Building a minibinder along the edge of a HicB family protein

The surface this binder covered was the exposed edge of a beta strand and the helix lying beside it, on a HicB family protein from Pseudomonadota. The strand offered backbone groups for hydrogen bonding, while the helix offered a shallow, largely nonpolar face bordered by charged residues. The structures were all models, and every change in binding described here was predicted, not measured.

The target sequence: MSYLKYKGYLGTIEPDLETGELFGKLAFIRDLVTYAAETLKALEIAFQQSVDGYLEACAEVNKQPDQPFKGTFNVRISPELHRKAVLAASGHSLNAFVSDAIQEKLMRLGV

The 67-residue starting binder: GRARSVSMQIIDVEPGRVRIFARDGRDPGRRPTEVARLRAREGQSLEALAEEAVRRAREIAREILAQ

This is the structural model for those sequences.
């Protein structure tokens, strides 16, 4: 899936077949930021303006803007898998072990 | 080239309170304008509030694009 990119945010591109217009939203954040335009060129501009507008609106309300990828997230795994991962890391960082595992998986998928 | 565009920012400022901002792509001021505030009604779930906020933002966006 292709995303628009600006100031570290990602935006979707979605056609509205009923109206013939284009719309999208900022991806991978909790707040909802949307944009719409009549052409793809205008949509790219609307996306960039939506990011700038989001940052300005957050400042207006004294809220820290959501970031799409902070590098931290919660996972839930079986107690057995958890134990095996800790033991396999052998006193080294569990974070590094998991990061390496994710990287290996992504490399297998060609990502 | 005056292709119409709009962006909407639906911001959860705290649990149960949503502020909605809009930016008309042709607004010379370029600052987002607060266009709605929603507060969870008694007994309304946060998920229902979020769905209401999305519906309200879509209505406002279509009005802006229709201008």
């Amino acid at each position: 899936m292709s995303y628009l990119k600006y100031k570290g945010y990602l935006g979707t591109i979605e056609p509205d077949l009923e109206t013939g217009e284009l719309f999208g939203k900022l991806a991978f954040i909790r707040d909802l930021v949307t944009y719409a335009a009549e052409t793809l060129k205008a949509l790219e501009i609307a996306f960039q303006q939506s990011v700038d507008g989001y940052l300005e609106a957050c400042a207006e309300v004294n809220k820290q803007p959501d970031q799409p990828f902070k590098g931290t997230f919660n996972v839930r795994i079986s107690p057995e898998l958890h134990r095996k991962a800790v033991l396999a890391a052998s006193g080294h960082s569990l974070n590094a072990f998991v990061s390496d595992a994710i990287q290996e998986k992504l490399m297998r998928l060609g990502v | 080239g005056r292709a119409r565009s709009v962006s909407m920012q639906i911001i959860d400022v705290e649990p149960g309170r949503v502020r909605i901002f809009a930016r008309d792509g042709r607004d010379p001021g370029r600052r987002p304008t607060e266009v709605a505030r929603l507060r969870a009604r008694e007994g309304q779930s946060l998920e229902a509030l979020a769905e209401e906020a999305v519906r309200r933002a879509r209505e406002i966006a279509r009005e802006i694009l229709a201008q």

The binder's first strand paired with the target's edge, with R4, V6, M8 and I10 making backbone hydrogen bonds to target residues E38, A36, T34 and L32, respectively. Binder side chains Q9, I11, V13 and F21 rested on the target helix, between G53 and V61. Each mutant was built on the current lead, initially this starting design, and compared with it. Swaps always refer to binder positions.

The first mutant, Q9L/D12R/R23L, had much weaker predicted binding. In the lead, Q9 lay against the target's V33, G53 and Y54, D12 hydrogen bonded to its D31 and K63 through backbone groups, and R23 formed a salt bridge with its E56. Leucine cannot make that bridge, but the mutant could not be placed reliably on the target, so its contacts and the contribution of each swap remained unknown.

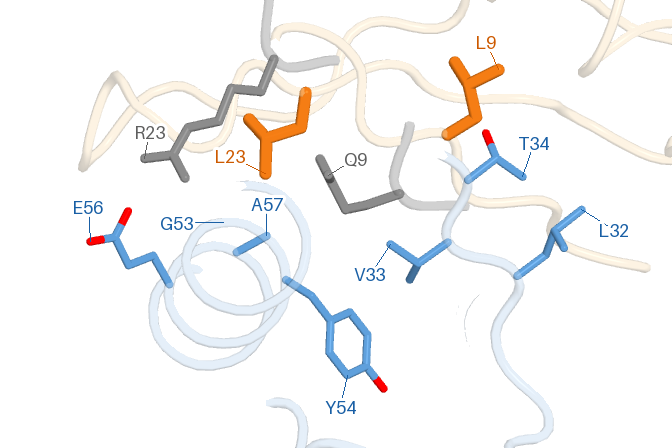
Q9L and R23L near target residues V33, G53, Y54 and E56, with old side chains in gray, new ones in orange and the target in blue. Only one of the repeated predictions is pictured each time, with dashes for its possible hydrogen bonds; a bond that most other predictions lack is treated as absent in the text.

I10M/L65N was computed to be unfavorable. Methionine kept isoleucine's backbone bond and side-chain contact with the target's L32, while position 65, in the binder's helix, lost only a faint touch on the target's E21 and A36. These contacts explained little, though methionine is generally less suited to a strand than the beta-branched isoleucine.

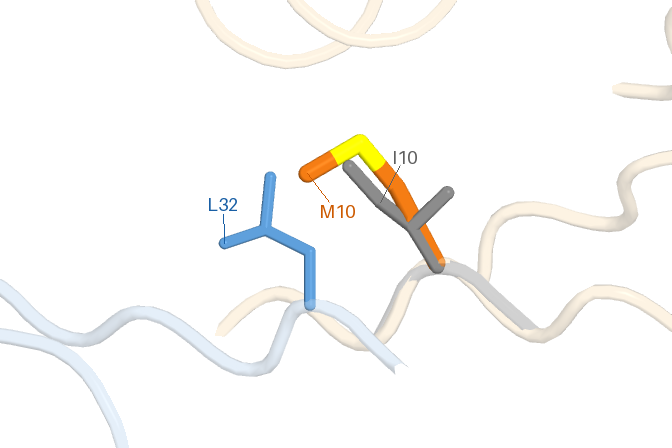
I10M beside the target's L32.

Predicted binding was weaker for R4N/P32M. The shorter asparagine kept the backbone pairing with the target's E38 but lost arginine's packing and additional hydrogen bond there. Binder P32 had sat in a loop against the target's G53, E56 and A57, and methionine found no lasting contact in its place. Either loss could have mattered.

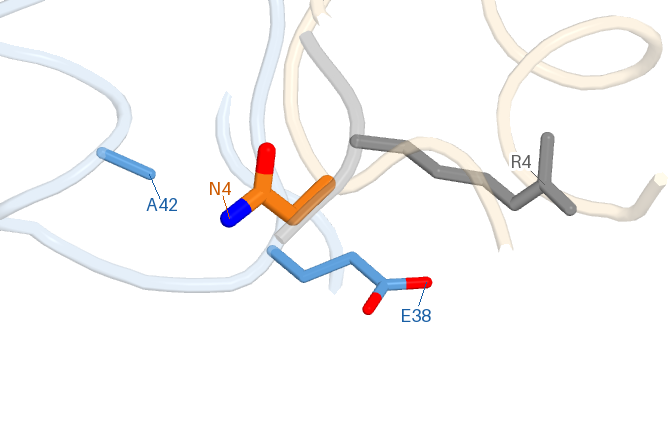
R4N with target residues E38 and A42.

F21R/G25T/L65N also weakened predicted binding. The ring of F21, on the binder's second strand, had covered the target's A57, E60 and V61, whereas arginine only grazed G53. Binder T25 gained contact with the target's A42 and N65 stayed peripheral, but the binder shifted and R4 lost its hold on the target's E38. A flexible, charged side chain was plausibly a poor cover for that mostly nonpolar patch.

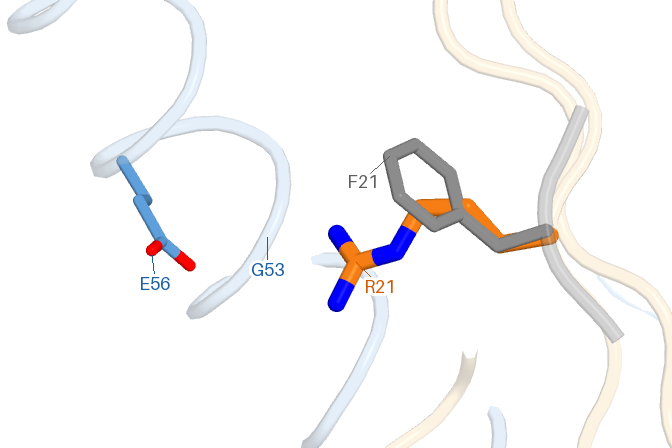
F21R near the target's G53 and E56, with the old binder overlaid on the new pose.

The combination M8Q/Q9D/R19L came out as unfavorable in the computation. Glutamine preserved the backbone bond to the target's T34. Aspartate at 9 reached the target's Y54 but no longer V33 or G53, and leucine at 19 scarcely met the V61 that arginine had leaned on. Less coverage and a charge in a nonpolar groove were both possible costs.

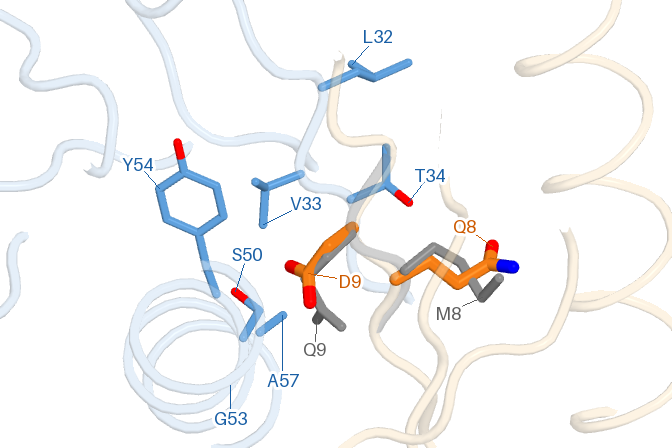
Q9D and M8Q with target residues including V33, T34, G53 and Y54.

With I10E/L65S, predicted binding was weaker. Glutamate still paired with and touched the target's L32, but it put a carboxylate beside a leucine, probably a poor match. Serine at 65 made no stable contact, and binder V13 came away from the target's V61.

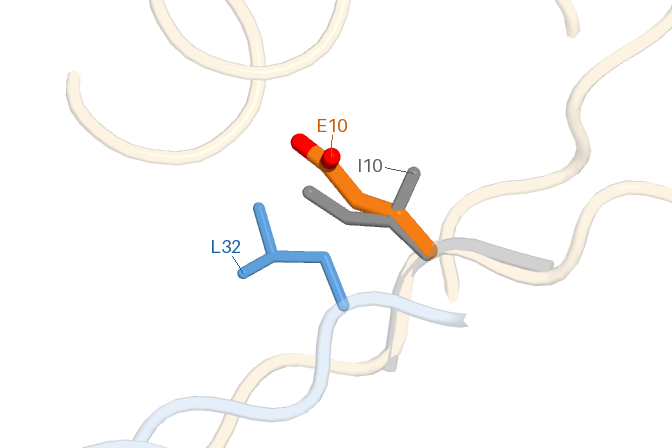
I10E next to the target's L32.

Q9R/I11T left predicted binding about the same. Arginine traded the contacts of Q9 for one with the target's A57, and threonine lost the packing of I11 on the target's Y54, A57, C58 and K63. Elsewhere, binder R58 gained a salt bridge with the target's E14 and packed against its F23, which may have offset the losses. The lead was unchanged.

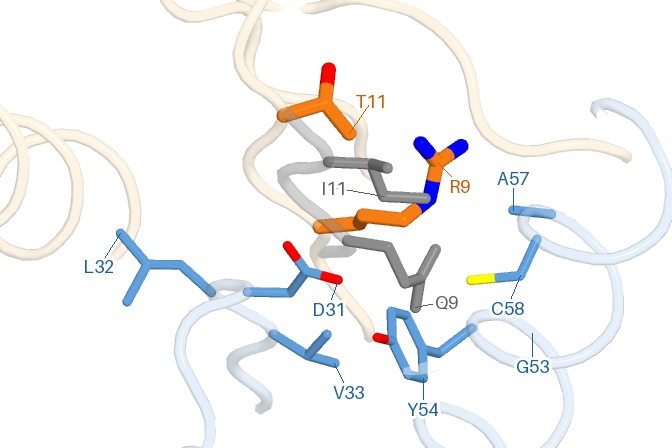
Q9R and I11T among target residues including V33, Y54, A57 and C58.

A3L/I10D was computed to be unfavorable. Leucine, in the binder's opening loop, made firm contact with the target's A42, which alanine had only brushed. Aspartate kept the backbone bond to the target's L32 but gave up the side-chain packing. Being short, charged and a poor strand former, it was the likelier culprit.

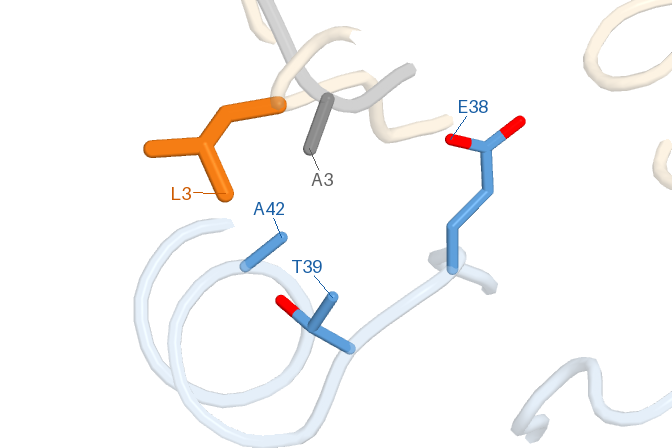
A3L near target residues E38, T39 and A42.

Weaker binding was predicted for R4L/I11Y. Like asparagine before it, leucine at 4 retained only the backbone pairing with the target's E38. Tyrosine held none of the contacts I11 had made along the target helix, and the binder moved, suggesting that the ring fitted badly. The R58 contacts with the target's E14 and F23 reappeared, so they did not guarantee compensation.

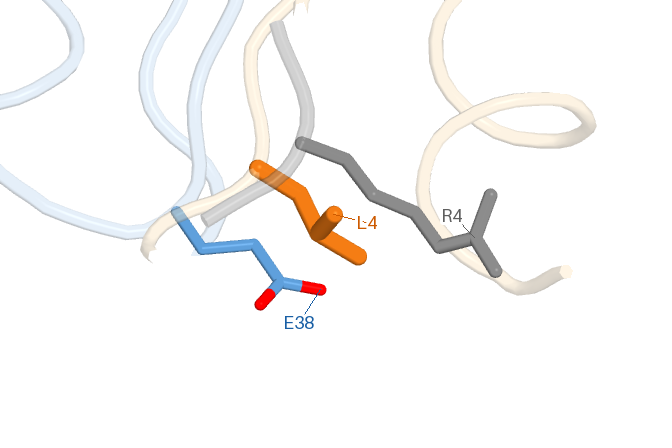
R4L beside the target's E38.

Q9N/R31M gave weaker predicted binding. Asparagine, one carbon shorter than glutamine, kept the target's V33 and Y54 but lost G53, and binder I11 slipped off the target's C58. Loop position 31 only skimmed the target's E56 before and after, which pointed tentatively to an underfilled groove at 9.

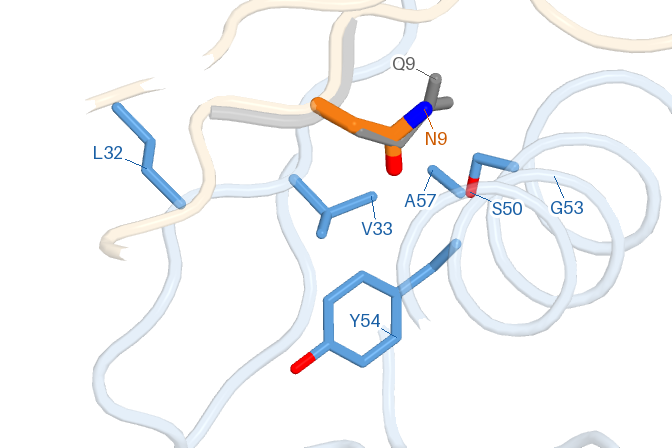
Q9N with target residues including V33, G53 and Y54.

The computed effect of A3E/F21Y/R62H was unfavorable. Glutamate at 3 gained contact with the target's T39, and position 62 remained marginal. Tyrosine at 21 still covered the target's A57 and E60 but not V61, while binder I11 lost the target's A57, C58 and K63. The added hydroxyl may have disturbed this nonpolar cluster.

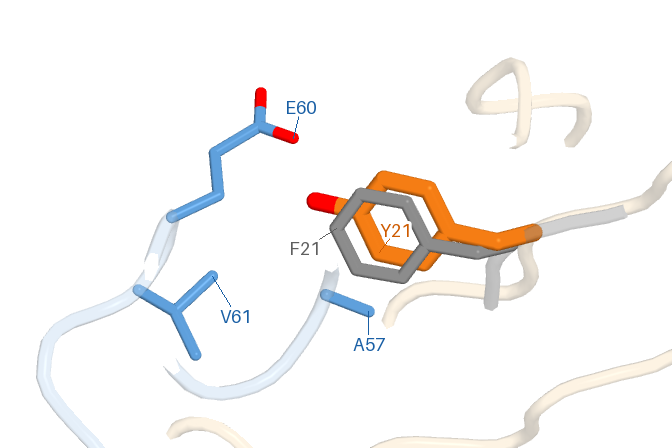
F21Y with target residues A57, E60 and V61.

For V6T/Q9H, binding was predicted to be weaker. Threonine kept the backbone bond to the target's A36 and added packing there, but histidine held only V33 of glutamine's target partners. The binder shifted, and I11 left the target's A57 and C58, so the small gain on the strand came with a looser fit on the helix.

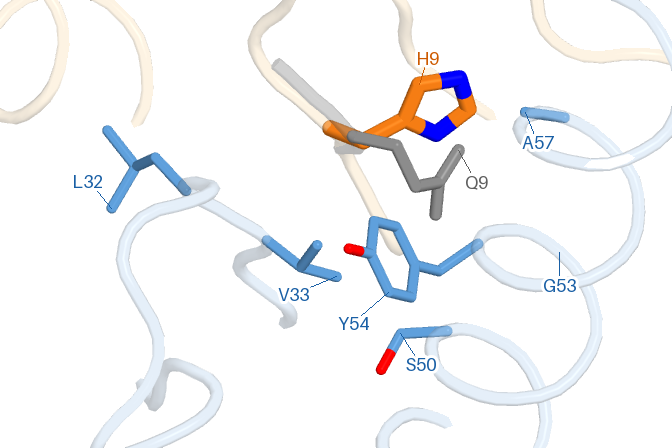
Q9H with target residues including V33, G53 and Y54.

V13E/V54L was unfavorable by computation. Both positions kept their partners, 13 on the target's V61 and 54, in the binder's helix, on the target's L32. However, binder I11 lost the target's A57, C58 and K63. A charge against valine, or extra bulk at 54, might have unsettled the packing nearby.

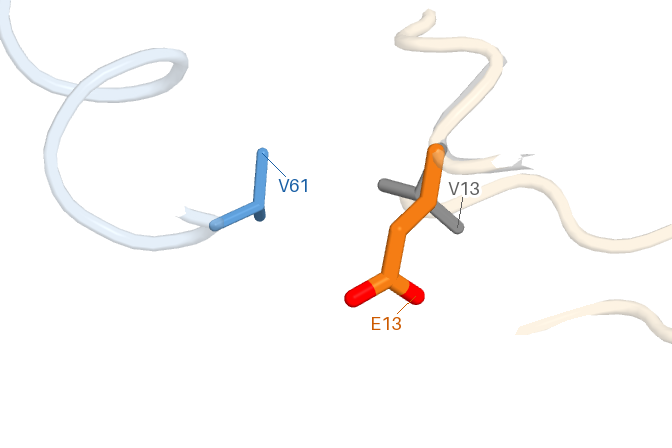
V13E beside the target's V61.

Q9N/R31E/L65A weakened predicted binding as well. Asparagine again lost the target's G53, and binder I11 again lost the target's C58, a repeat that strengthened the case against N9. Glutamate at 31 brought a like charge to the fringe of the target's E56, and alanine at 65 made no lasting contact.

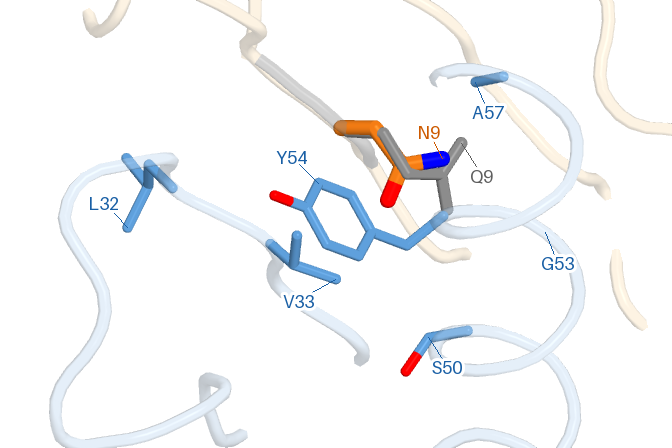
Q9N with target residues including V33, S50, G53 and Y54.

I10V/R30Q gave stronger predicted binding and became the current lead. Valine kept both the backbone bond and the packing with the target's L32, while glutamine at 30 dropped a faint contact with the target's E56. No new contact accounted for the gain. Unlike methionine, glutamate and aspartate, valine preserved beta branching, and its smaller size may have fitted better, but R30Q could equally have contributed.

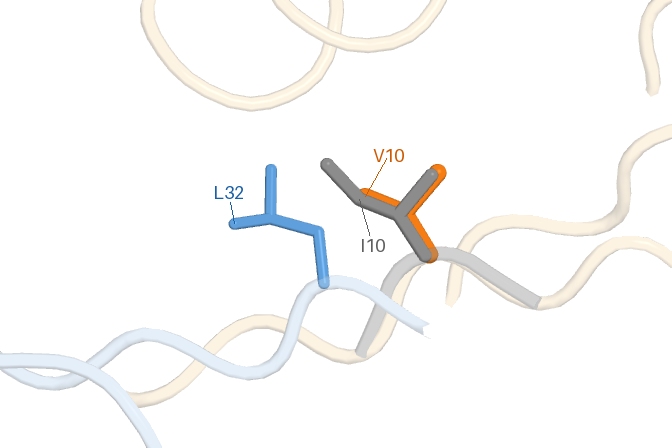
I10V against the target's L32.

M8E/Q9H/R31E was computed to be strongly unfavorable. Glutamate at 8 kept the backbone bond to the target's T34, and this time histidine retained glutamine's partners and added the target's S50. Binder I11 lost the target's C58, and R23 its packing on Q49, modest changes for so large a drop. The new glutamates may have been repelled by an already acidic surface, with binder E31 still close to the target's E56.

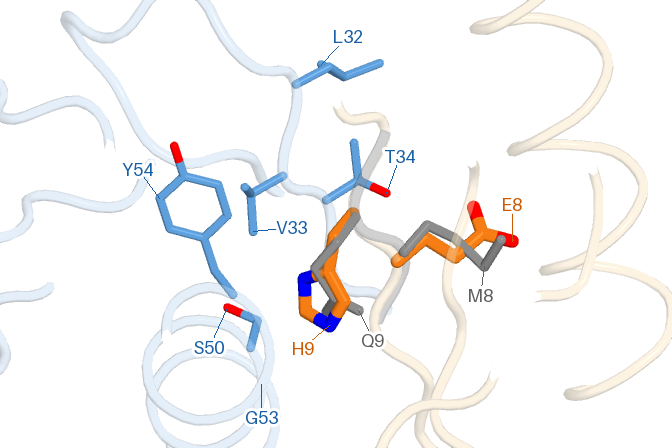
Q9H and M8E with target residues including T34, S50, G53 and Y54.

Predicted binding was stronger for R4K/Q9I, which took over as the current lead. Lysine kept a long, positive side chain against the target's E38, though the backbone pairing there was absent in this model. Isoleucine met the same V33, G53 and Y54 on the target as glutamine had, now with a wholly nonpolar, strand-favoring side chain. That was a plausible source of the gain, although neither swap was tested alone. The similarly nonpolar leucine had been tried only alongside D12R and R23L, so it offered no clean comparison.

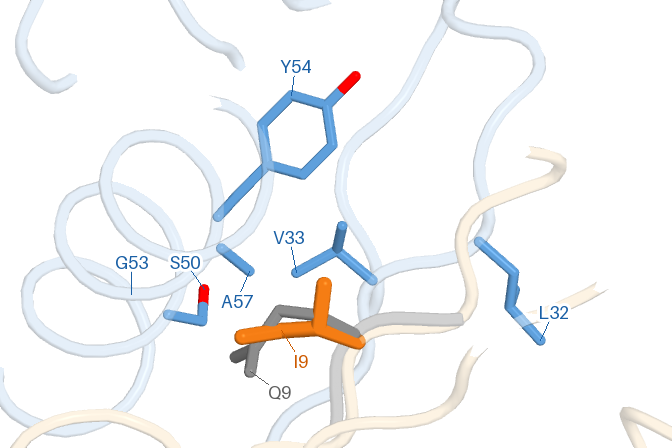
Q9I with target residues including V33, G53 and Y54.

A3V/S7T/V54A was computed to be favorable, and all three swaps were carried forward. Valine at 3 turned glancing contacts with the target's E38 and A42 into proper packing. Threonine stayed on the target's S50, without the hydrogen bond serine had made to the A46 backbone in the lead, and alanine at 54 drew back from the target's L32. Binder I9 gained the target's A57 and I11 its V61, suggesting that together the swaps let the strand settle closer to the target helix.

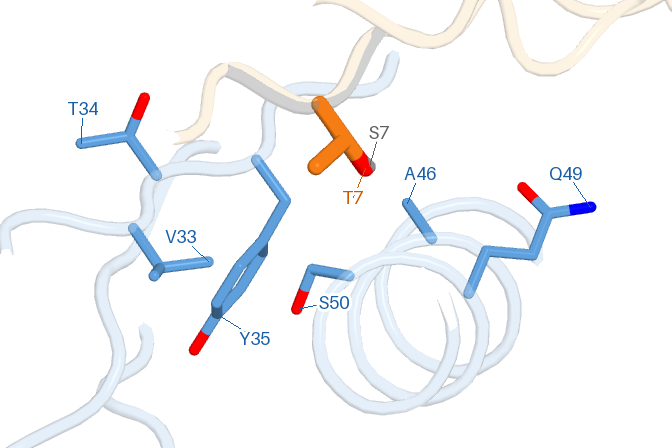
S7T with target residues including Y35, A46 and S50.

M8Y/R19W made predicted binding much weaker. Tyrosine added packing on the target's L32 and T34 and another hydrogen bond to T34, while tryptophan stayed on the target's V61 as arginine had. But the start of the binder peeled away: V3 lost the target's A42, K4 its backbone pairing with E38, and S5 its contact with A37. The bulky rings may have won local contact at the expense of the strand's overall fit.

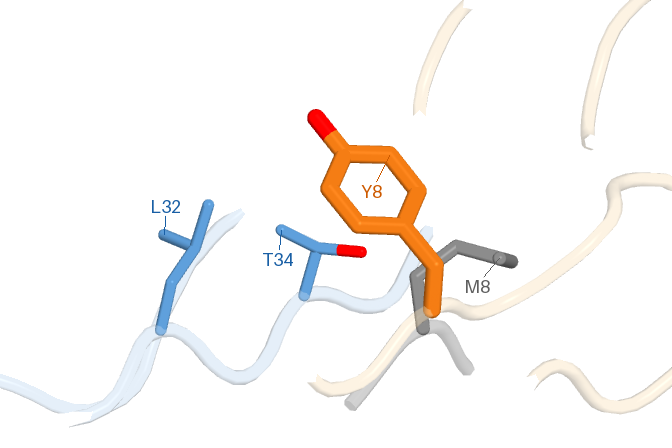
M8Y with target residues L32 and T34.

The best design overall was therefore the lead carrying A3V/R4K/S7T/Q9I/I10V/R30Q/V54A. Its interface was modelled with confidence, and its predicted binding was much stronger than that of the starting binder.

Its sequence: GRVKSVTMIVIDVEPGRVRIFARDGRDPGQRPTEVARLRAREGQSLEALAEEAARRAREIAREILAQ

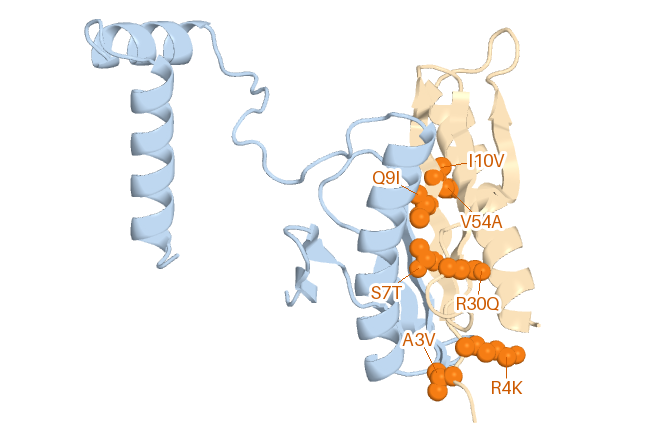
The final complex, with the target in pale blue, the binder in pale orange and the side chains changed from the start as orange spheres.

For this target, the predictions favored a binder strand paired through positions 4, 6, 8 and 10 with the target's E38, A36, T34 and L32. Along it, they favored a long, positive residue at 4 and compact, beta-branched residues at 3, 7, 9 and 10, with isoleucine at 9 filling the groove by the target's V33, G53, Y54 and A57. Nonpolar I11, V13 and F21 covered the target helix around A57 to V61, while binder D12, R19, R23 and P32 held the rim.

The predictions generally went against acidic residues at binder positions 8, 9, 10 and 13, asparagine or histidine at 9, and larger aromatics at 8, 11 and 19. Since every mutant combined swaps, these preferences remained inferences. What they favored most consistently was a snug fit along the whole strand, and extra contact at one spot was seldom worth loosening it.